The binder covers a largely nonpolar stretch of a CheW-like domain-containing protein from Halomonadaceae, a surface made of several strands, a short helix and the loops around them. The binder is an 89-residue minibinder. All structures here are computer models, and every effect on binding is predicted from them rather than measured.

Target sequence: MGSVTCVCFDACGYRWALEARHVRRIDSTLSLARHAAFETLLCDSPGQPTRWLTLVDRQGPWQLGLPSDSVLLPLPSAALHPLPPLLAARVRHPALCGIAVVAQSLTLLLNGAQLRLPTTSGSVGEP

Starting binder sequence: QMSLKDFLKILSKKVKKSEIWAAYWFLYIIAVLELMVKDKNFEDLEELMKEILEWIKEIFKGSPDYKEIIEAIEEIEKEIDEFLAEEKR

Co-folded model of the target and the binder:
Amino acid sequence: MGSVTCVCFDACGYRWALEARHVRRIDSTLSLARHAAFETLLCDSPGQPTRWLTLVDRQGPWQLGLPSDSVLLPLPSAALHPLPPLLAARVRHPALCGIAVVAQSLTLLLNGAQLRLPTTSGSVGEP
Amino acid sequence: QMSLKDFLKILSKKVKKSEIWAAYWFLYIIAVLELMVKDKNFEDLEELMKEILEWIKEIFKGSPDYKEIIEAIEEIEKEIDEFLAEEKR
């Protein structure tokens, strides 16, 4: 039985986890023009980022701002539970893909491949 | 037809009547539904509620509290059935 290394953090009153393989870097400073606060993207709230994760989407690298320190944790694969189909169809944010139950604690799982900056103009996918 | 507010009312009643920690998991799921779900009034809410209850059963399979969790879920299912039986008018 294996484990998945995740970047874990607190935001918006919940605990979140994101696979570490999708995170290129973790920095205390903002360095990229392409960036957004986690609270703004996921919770429709103003953010006060103190940490920055570098992720990649189709437009290239960008930084996701977290309101708290993050921790790298191995989560047991057996503790990861994907959203069932009807619930998955109803969630507002397509990156929300499941939950983890570890030590009686609930963690919301994010698919880092589904985290992306919204575009201000219509995006045309390049071949 | 059961609305999300009807379902949340049933869960809140069980949480208030129970000291089992499994009730706190329902409270977190309620909060997730309130925060994350795009549309809170939909026709398949009954199927969604049943899907979530089965999902909780699978999550806690093998837990030392499993029997208590199953009993709590069965009480919730009974409350849902009783609510639906009042569907006249």
């Amino acid at each position: 039985m294996g484990s998945v290394t995740c970047v874990c953090f607190d935001a918006c009153g919940y605990r979140w986890a994101l696979e570490a393989r999708h995170v290129r870097r973790i920095d205390s400073t903002l360095s990229l023009a392409r960036h957004a606060a986690f609270e703004t993207l996921l919770c429709d709230s103003p953010g006060q980022p103190t940490r920055w994760l570098t992720l990649v989407d189709r437009q290239g690298p960008w930084q996701l701002g977290l309101p708290s320190d993050s921790v790298l944790l191995p989560l047991p694969s057996a503790a990861l539970h994907p959203l069932p189909p009807l619930l998955a169809a109803r969630v507002r944010h397509p990156a929300l893909c499941g939950i983890a139950v570890v030590a009686q604690s609930l963690t919301l799982l994010l698919n880092g491949a589904q985290l992306r900056l919204p575009t201000t103009s219509g995006s045309v996918g390049e071949p | 037809q059961m609305s999300l507010k009807d379902f949340l009312k049933i869960l809140s009643k069980k949480v208030k009547k129970s000291e089992i920690w499994a009730a706190y998991w329902f409270l977190y799921i309620i909060a997730v539904l309130e925060l994350m779900v795009k549309d809170k009034n939909f026709e398949d809410l009954e199927e969604l509620m049943k899907e979530i209850l089965e999902w909780i059963k699978e999550i806690f399979k093998g837990s030392p509290d499993y029997k208590e969790i199953i009993e709590a879920i069965e009480e919730i299912e009974k409350e849902i059935d009783e609510f639906l039986a009042e569907e006249k008018r």

Each trial mutates the running best, which at first is the starting binder.

What does Trp21Pro do in trial 1, where the binder's loop tryptophan lies against the target's Gln104? Predicted binding is greatly improved, and this becomes the running best. The proline has no lasting contact with the target. Elsewhere, binder Lys38 gains target Val91 and binder Leu48 gains target Arg90, while binder Ala31 loses its packing and backbone hydrogen bond with target Tyr14. Proline may stiffen the loop ahead of helix 2 and help the binder seat itself.

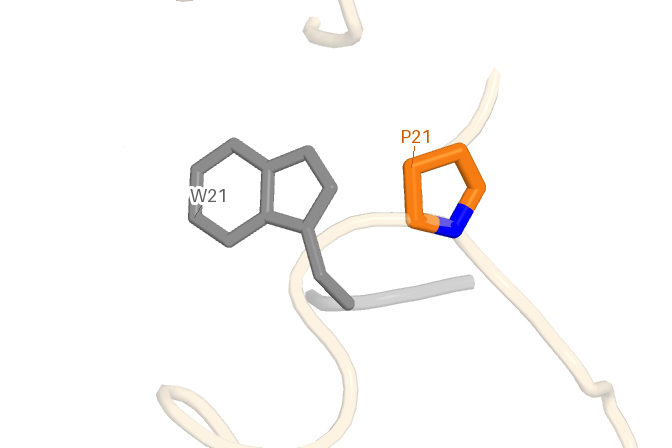
Trp21Pro, with the old binder laid onto the new pose and the old side chain gray, the new orange and target residues blue, though none is near enough to draw here. These views use one predicted model apiece and draw its polar contacts as dashes; some don't hold up in repeat predictions, and the text doesn't count them.

In helix 3, binder Glu47 grazes target Leu86, and binder Leu48 rests on target Leu86, Leu87 and Arg90. How do Glu47Val and Leu48Gln fare in trial 2? They sharply reduce predicted binding and are discarded. The variant cannot be placed on the target with confidence. A polar amide probably suits the target's two leucines poorly, though this pair cannot separate the mutations.

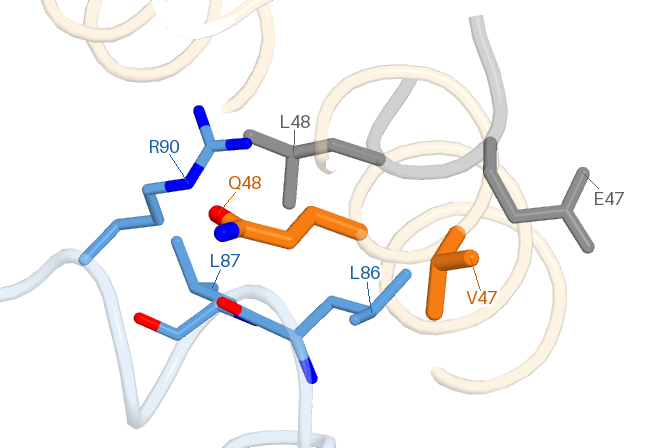
Leu48Gln and Glu47Val laid onto the earlier pose, beside target Leu86, Leu87 and Arg90.

Binder Val37, in a loop, touches target Arg90. Binder Glu51, in helix 3, lies against target Pro84, Pro85 and Leu86 and hydrogen-bonds to the backbone of Leu86 and Leu87. What follows from Val37Trp with Glu51Leu in trial 3? Predicted binding is greatly reduced, so the running best stands. No reliable pose emerges. Leucine cannot make the glutamate's hydrogen bonds, and tryptophan may crowd the loop, so either could be responsible.

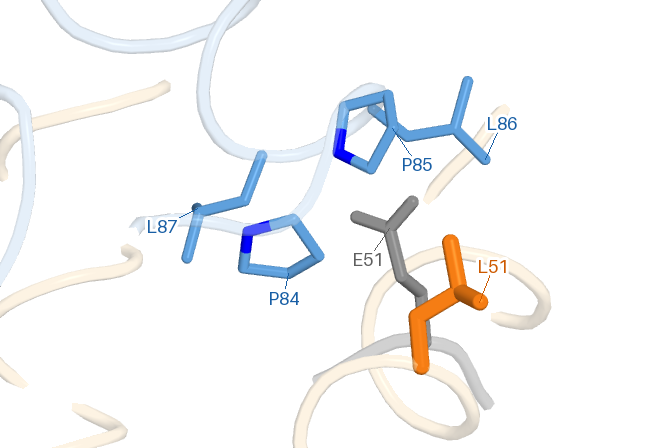
Glu51Leu laid onto the earlier pose, with target Pro84, Pro85, Leu86 and Leu87.

What about Ser12Ile in trial 4, at a helix 1 position with no regular target contact? It reduces predicted binding and is dropped. The isoleucine also stays off the target, while binder Leu48 loses target Arg90. The effect seems indirect, and the contacts do not reveal its cause.

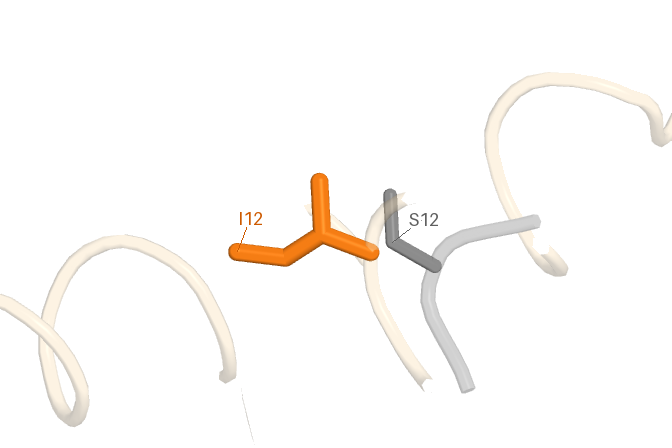
Ser12Ile, with no target residue near enough to draw.

Binder Lys40 sits in a loop without a stable contact, and binder Glu47 only brushes target Leu86. How does trial 5, Lys40Phe with Glu47Lys, turn out? Predicted binding is reduced, and neither mutation is kept. Phe40 reaches target Arg90, Lys47 still brushes Leu86, and binder Trp55 gains packing on target His81 and Pro82. However, binder Tyr28, Leu48 and Ile59 lose target Tyr14, Arg90 and Ile99, respectively. The new contacts may come at the expense of a better fit.

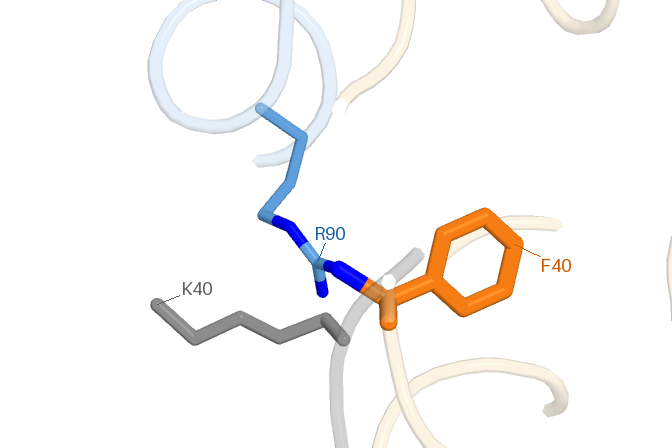
Lys40Phe beside target Arg90.

Trial 6 returns to binder Glu51, with its packing on target Pro84 to Leu86 and its hydrogen bonds to the backbone of Leu86 and Leu87. What does Glu51Ser do alone? The result is reduced predicted binding, and the glutamate stays. Serine only skims Pro84 and Leu86, and the hydrogen bonds disappear. Glutamate probably caps the start of the target's short helix, where exposed backbone NH groups welcome a carboxylate. Serine is polar but appears too short.

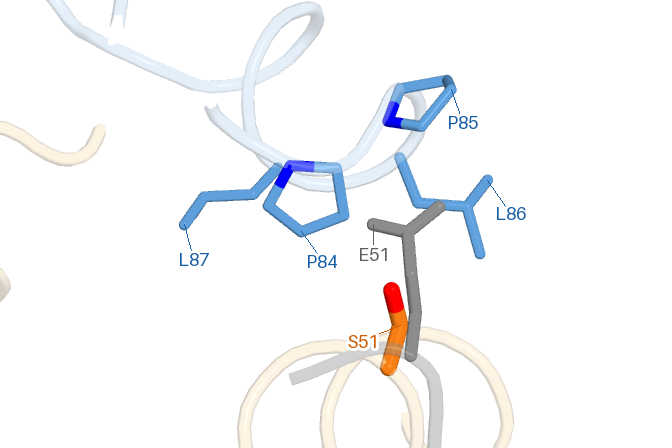
Glu51Ser with target Pro84, Pro85, Leu86 and Leu87.

Binder Tyr28, in helix 2, leans on target Tyr14 and Leu106, while binder Glu51 holds the start of the target's helix. What happens with Tyr28Leu and Glu51Phe in trial 7? Predicted binding is severely reduced, and the pair is rejected. The model finds no dependable placement. Phenylalanine cannot cap a helix, which fits the other substitutions at 51, although Tyr28Leu may contribute.

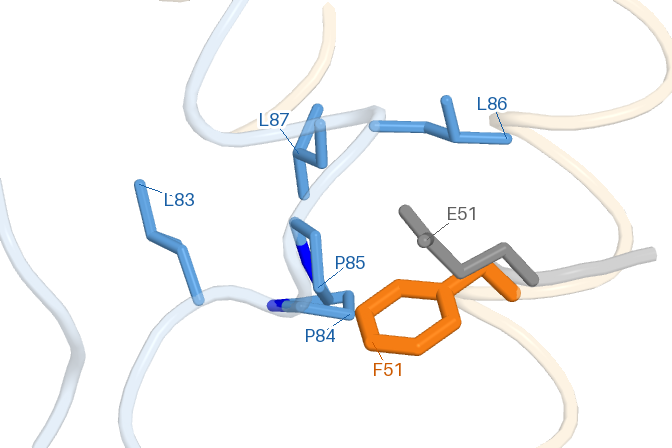
Glu51Phe laid onto the earlier pose, with target Leu83 through Leu87.

At the end of helix 2, binder Met36 nestles against target Trp16 and Leu96 and shares a backbone hydrogen bond with target Arg92. Binder Val37 touches target Arg90. How do Met36Gln and Val37Gln perform in trial 8? They greatly reduce predicted binding and are set aside. Gln36 keeps no regular contact, Gln37 just grazes Arg92, and binder Lys38 loses its backbone bond to Arg90. Binder Trp55 and Ile59 gain packing on target Pro82 and Val101. The polar pair likely loosens a nonpolar anchor and the backbone pairing beside it.

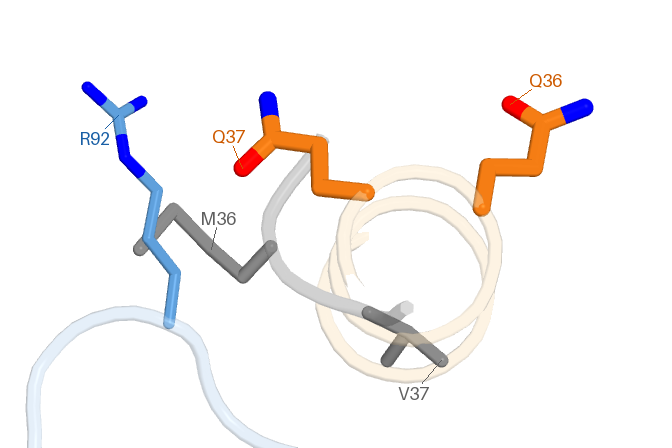
Met36Gln and Val37Gln near target Arg92, with the old binder laid onto the new pose.

What of Glu47Gln with Leu48Gln in trial 9, where the glutamate skims target Leu86 and the leucine covers target Leu86, Leu87 and Arg90? Predicted binding is reduced by a wide margin, leaving the running best in place. Again no trustworthy pose appears. Since a milder change at 47 gives the same result as trial 2, suspicion falls on Leu48Gln.

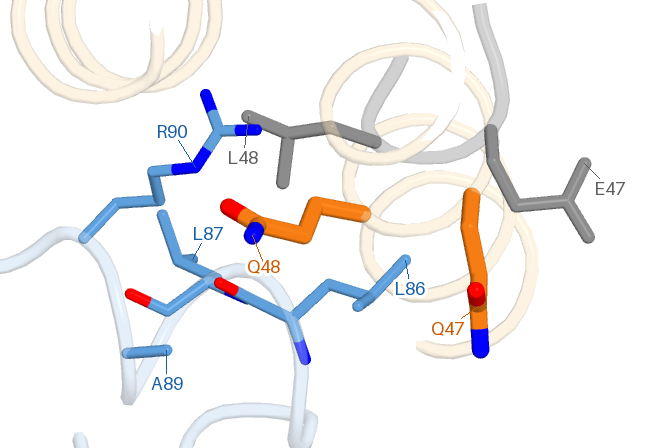
Leu48Gln and Glu47Gln laid onto the earlier pose, with target Leu86, Leu87, Ala89 and Arg90.

In helix 2, binder Tyr28 contacts target Tyr14 and Leu106, and binder Leu33 contacts target Leu87. What do Tyr28Leu and Leu33Phe bring in trial 10? Predicted binding is reduced, and both are dropped. Leu28 keeps only Leu106, and Phe33 comes away from the target. Binder Leu35 and Trp55 gain packing on target Trp16 and Pro82, but binder Leu48 loses target Arg90, and binder Lys40 nears the like-charged target Arg92. The larger ring at 33 may disturb the fit, though neither mutation is isolated.

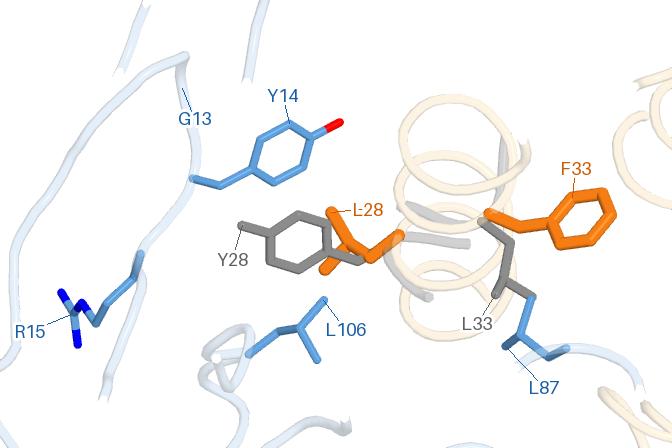
Tyr28Leu and Leu33Phe with target Tyr14, Leu87 and Leu106.

Neither binder Lys40 in the loop nor binder Asp81 in helix 4 holds a steady contact. Where do Lys40Pro and Asp81Lys lead in trial 11? They reduce predicted binding and are not retained. Lys81 stays clear of the target. Pro40 and binder Asp44 now meet target Arg90, while binder Leu48 loses it and binder Lys38 loses target Val91. As in trial 5, a new contact from position 40 may displace a more useful one.

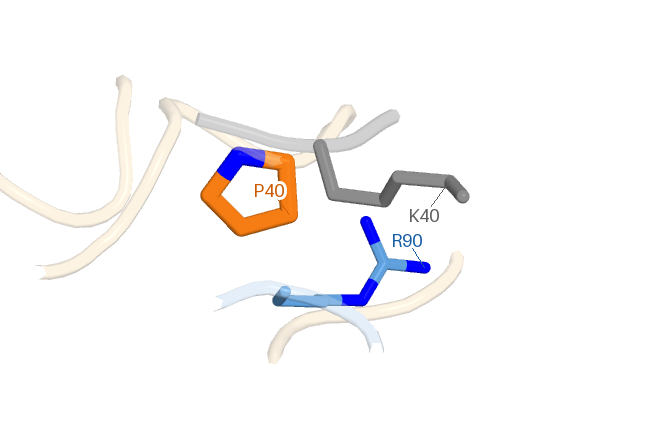
Lys40Pro beside target Arg90.

How does Met36Phe fare in trial 12, replacing the methionine that lies on target Trp16 and Leu96 and pairs with the backbone of Arg92? Predicted binding is essentially unchanged, so methionine stays. Phenylalanine preserves those interactions and adds target His93 and Leu108. The site seems to accept either large nonpolar side chain, with no evident reward for the extra contacts.

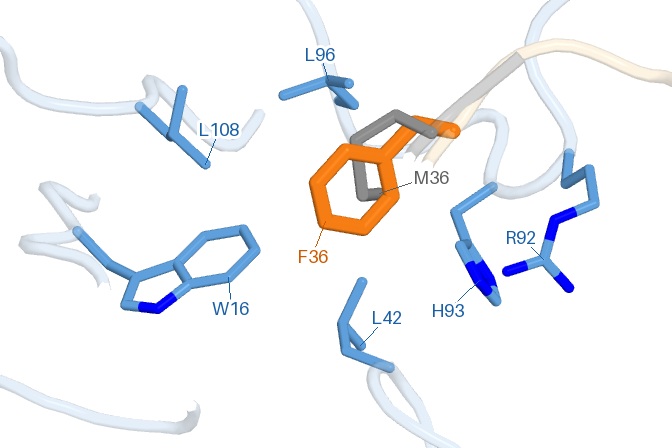
Met36Phe with target Trp16, Arg92, His93, Leu96 and Leu108.

What does Leu48Gln do by itself in trial 13, given the leucine's contacts with target Leu86, Leu87 and Arg90? Predicted binding is greatly reduced, and leucine is retained. No convincing pose is found. This mutation is therefore enough to account for trials 2 and 9, probably because the target's leucines need a nonpolar partner.

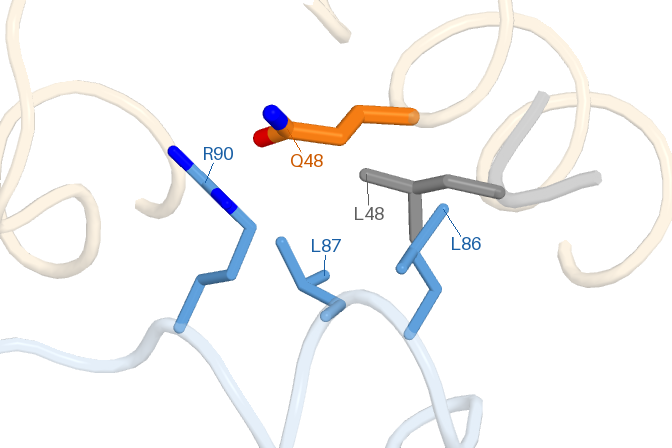
Leu48Gln with target Leu86, Leu87 and Arg90.

Binder Trp25, in helix 2, lies along target Gln104, Ser105 and Leu106 and hydrogen-bonds to Gln104. Binder Lys38 lies against target Arg90, Val91 and Arg92, with a backbone bond to Arg90. What comes of Trp25Met with Lys38Asp in trial 14? Predicted binding is improved, making this the running best. Met25 loses the hydrogen bond but keeps the packing and adds target Val101. Asp38 retains the backbone bond and packs only against Arg92. Flexible methionine may fit the strands better, and a negative charge should suit the arginines, but the credit cannot be divided.

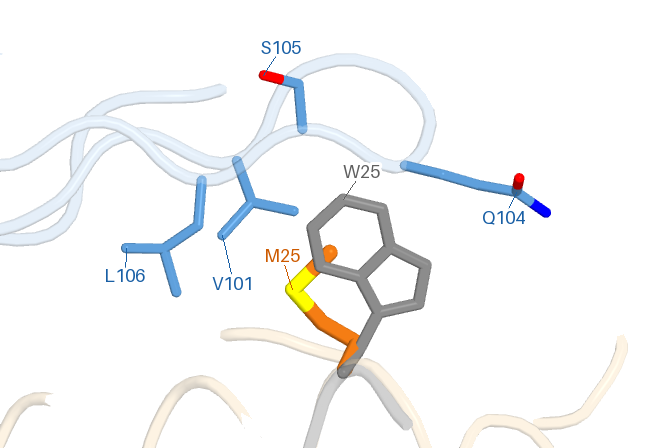
Trp25Met with target Val101, Gln104, Ser105 and Leu106.

Binder Tyr28 still touches target Tyr14 and Leu106, and binder Phe42, in the loop, rests on target Arg90. How do Tyr28Lys and Phe42Gln do in trial 15? They improve predicted binding and join the running best. Lys28 keeps Leu106, and Gln42 leaves the target. Binder Asn41 and Glu43 now make backbone hydrogen bonds to Arg90, with Asn41 also packing against it. Removing the phenylalanine may let the loop settle around the arginine. Leu28 kept the same Leu106 contact in trial 10, so contacts alone show no advantage for lysine.

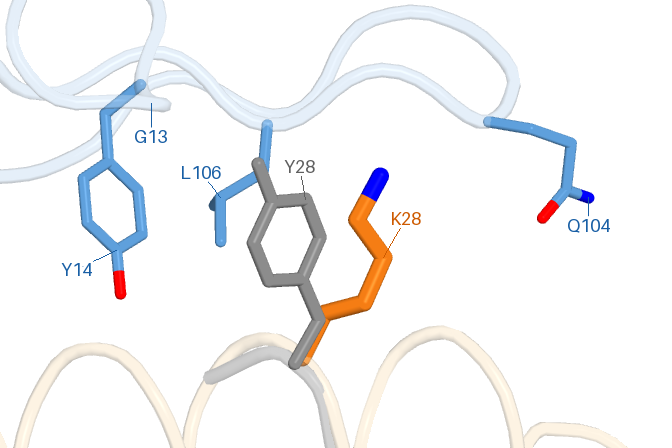
Tyr28Lys with target Tyr14, Gln104 and Leu106.

What do Met36Phe and Lys40Ala do in trial 16, with the methionine still on target Trp16, Leu96 and the Arg92 backbone, and the lysine off the target? Predicted binding is about unchanged, and neither is adopted. Phe36 again keeps the old contacts and adds target His93 and Leu108, while Ala40 makes no lasting contact. Both substitutions appear to be tolerated.

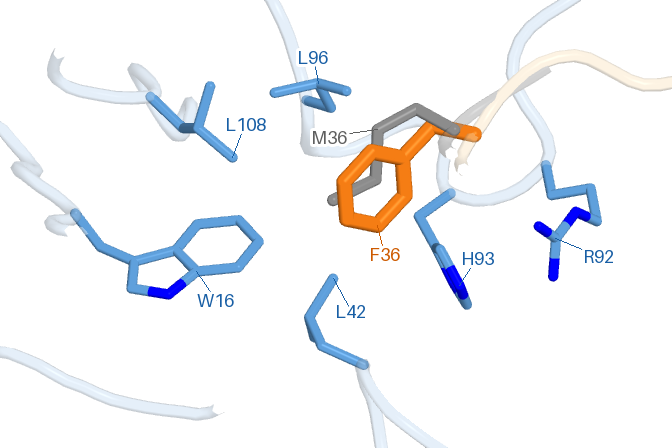
Met36Phe with target Trp16, Arg92, His93, Leu96 and Leu108.

The overall best is the design from trial 15, carrying Trp21Pro, Trp25Met, Tyr28Lys, Lys38Asp and Phe42Gln. Its interface is modelled with confidence, and its predicted binding is greatly improved over the start.

Final binder sequence: QMSLKDFLKILSKKVKKSEIPAAYMFLKIIAVLELMVDDKNQEDLEELMKEILEWIKEIFKGSPDYKEIIEAIEEIEKEIDEFLAEEKR

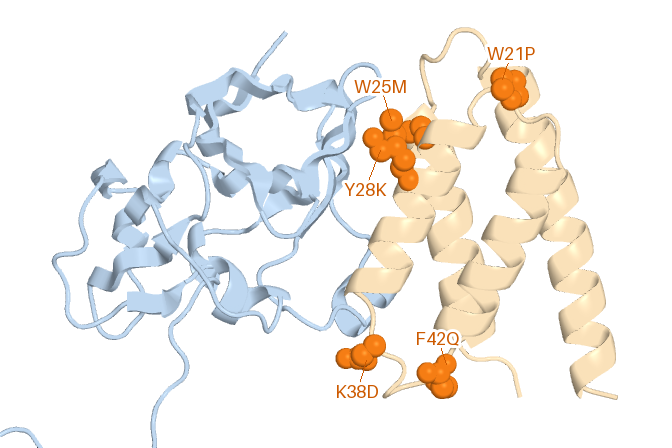
The whole final complex, with the target pale blue, the binder pale orange and side chains that differ from the start as orange spheres.

For this target, the predictions favor nonpolar packing held in place by hydrogen bonds involving the backbone. The clearest preferences are leucine at binder position 48, against target Leu86 and Leu87, and glutamate at 51, reaching their backbone. Position 36 suits methionine or phenylalanine against target Trp16 and Leu96. Binder Trp55 and Ile59, never mutated, cover the region around target Ile99.

The predictions also favor proline at binder position 21 and, with support only from paired mutations, Met25 with Asp38 and Lys28 with Gln42. Together these leave flexible side chains on the target's strands and a polar loop hydrogen-bonded to target Arg90 and Arg92. They disfavor glutamine at 48 or at 36 and 37 together, short or nonpolar replacements at 51, and isoleucine at 12. Extra contacts alone are a poor guide, since both variants that brought position 40 onto Arg90 have reduced predicted binding.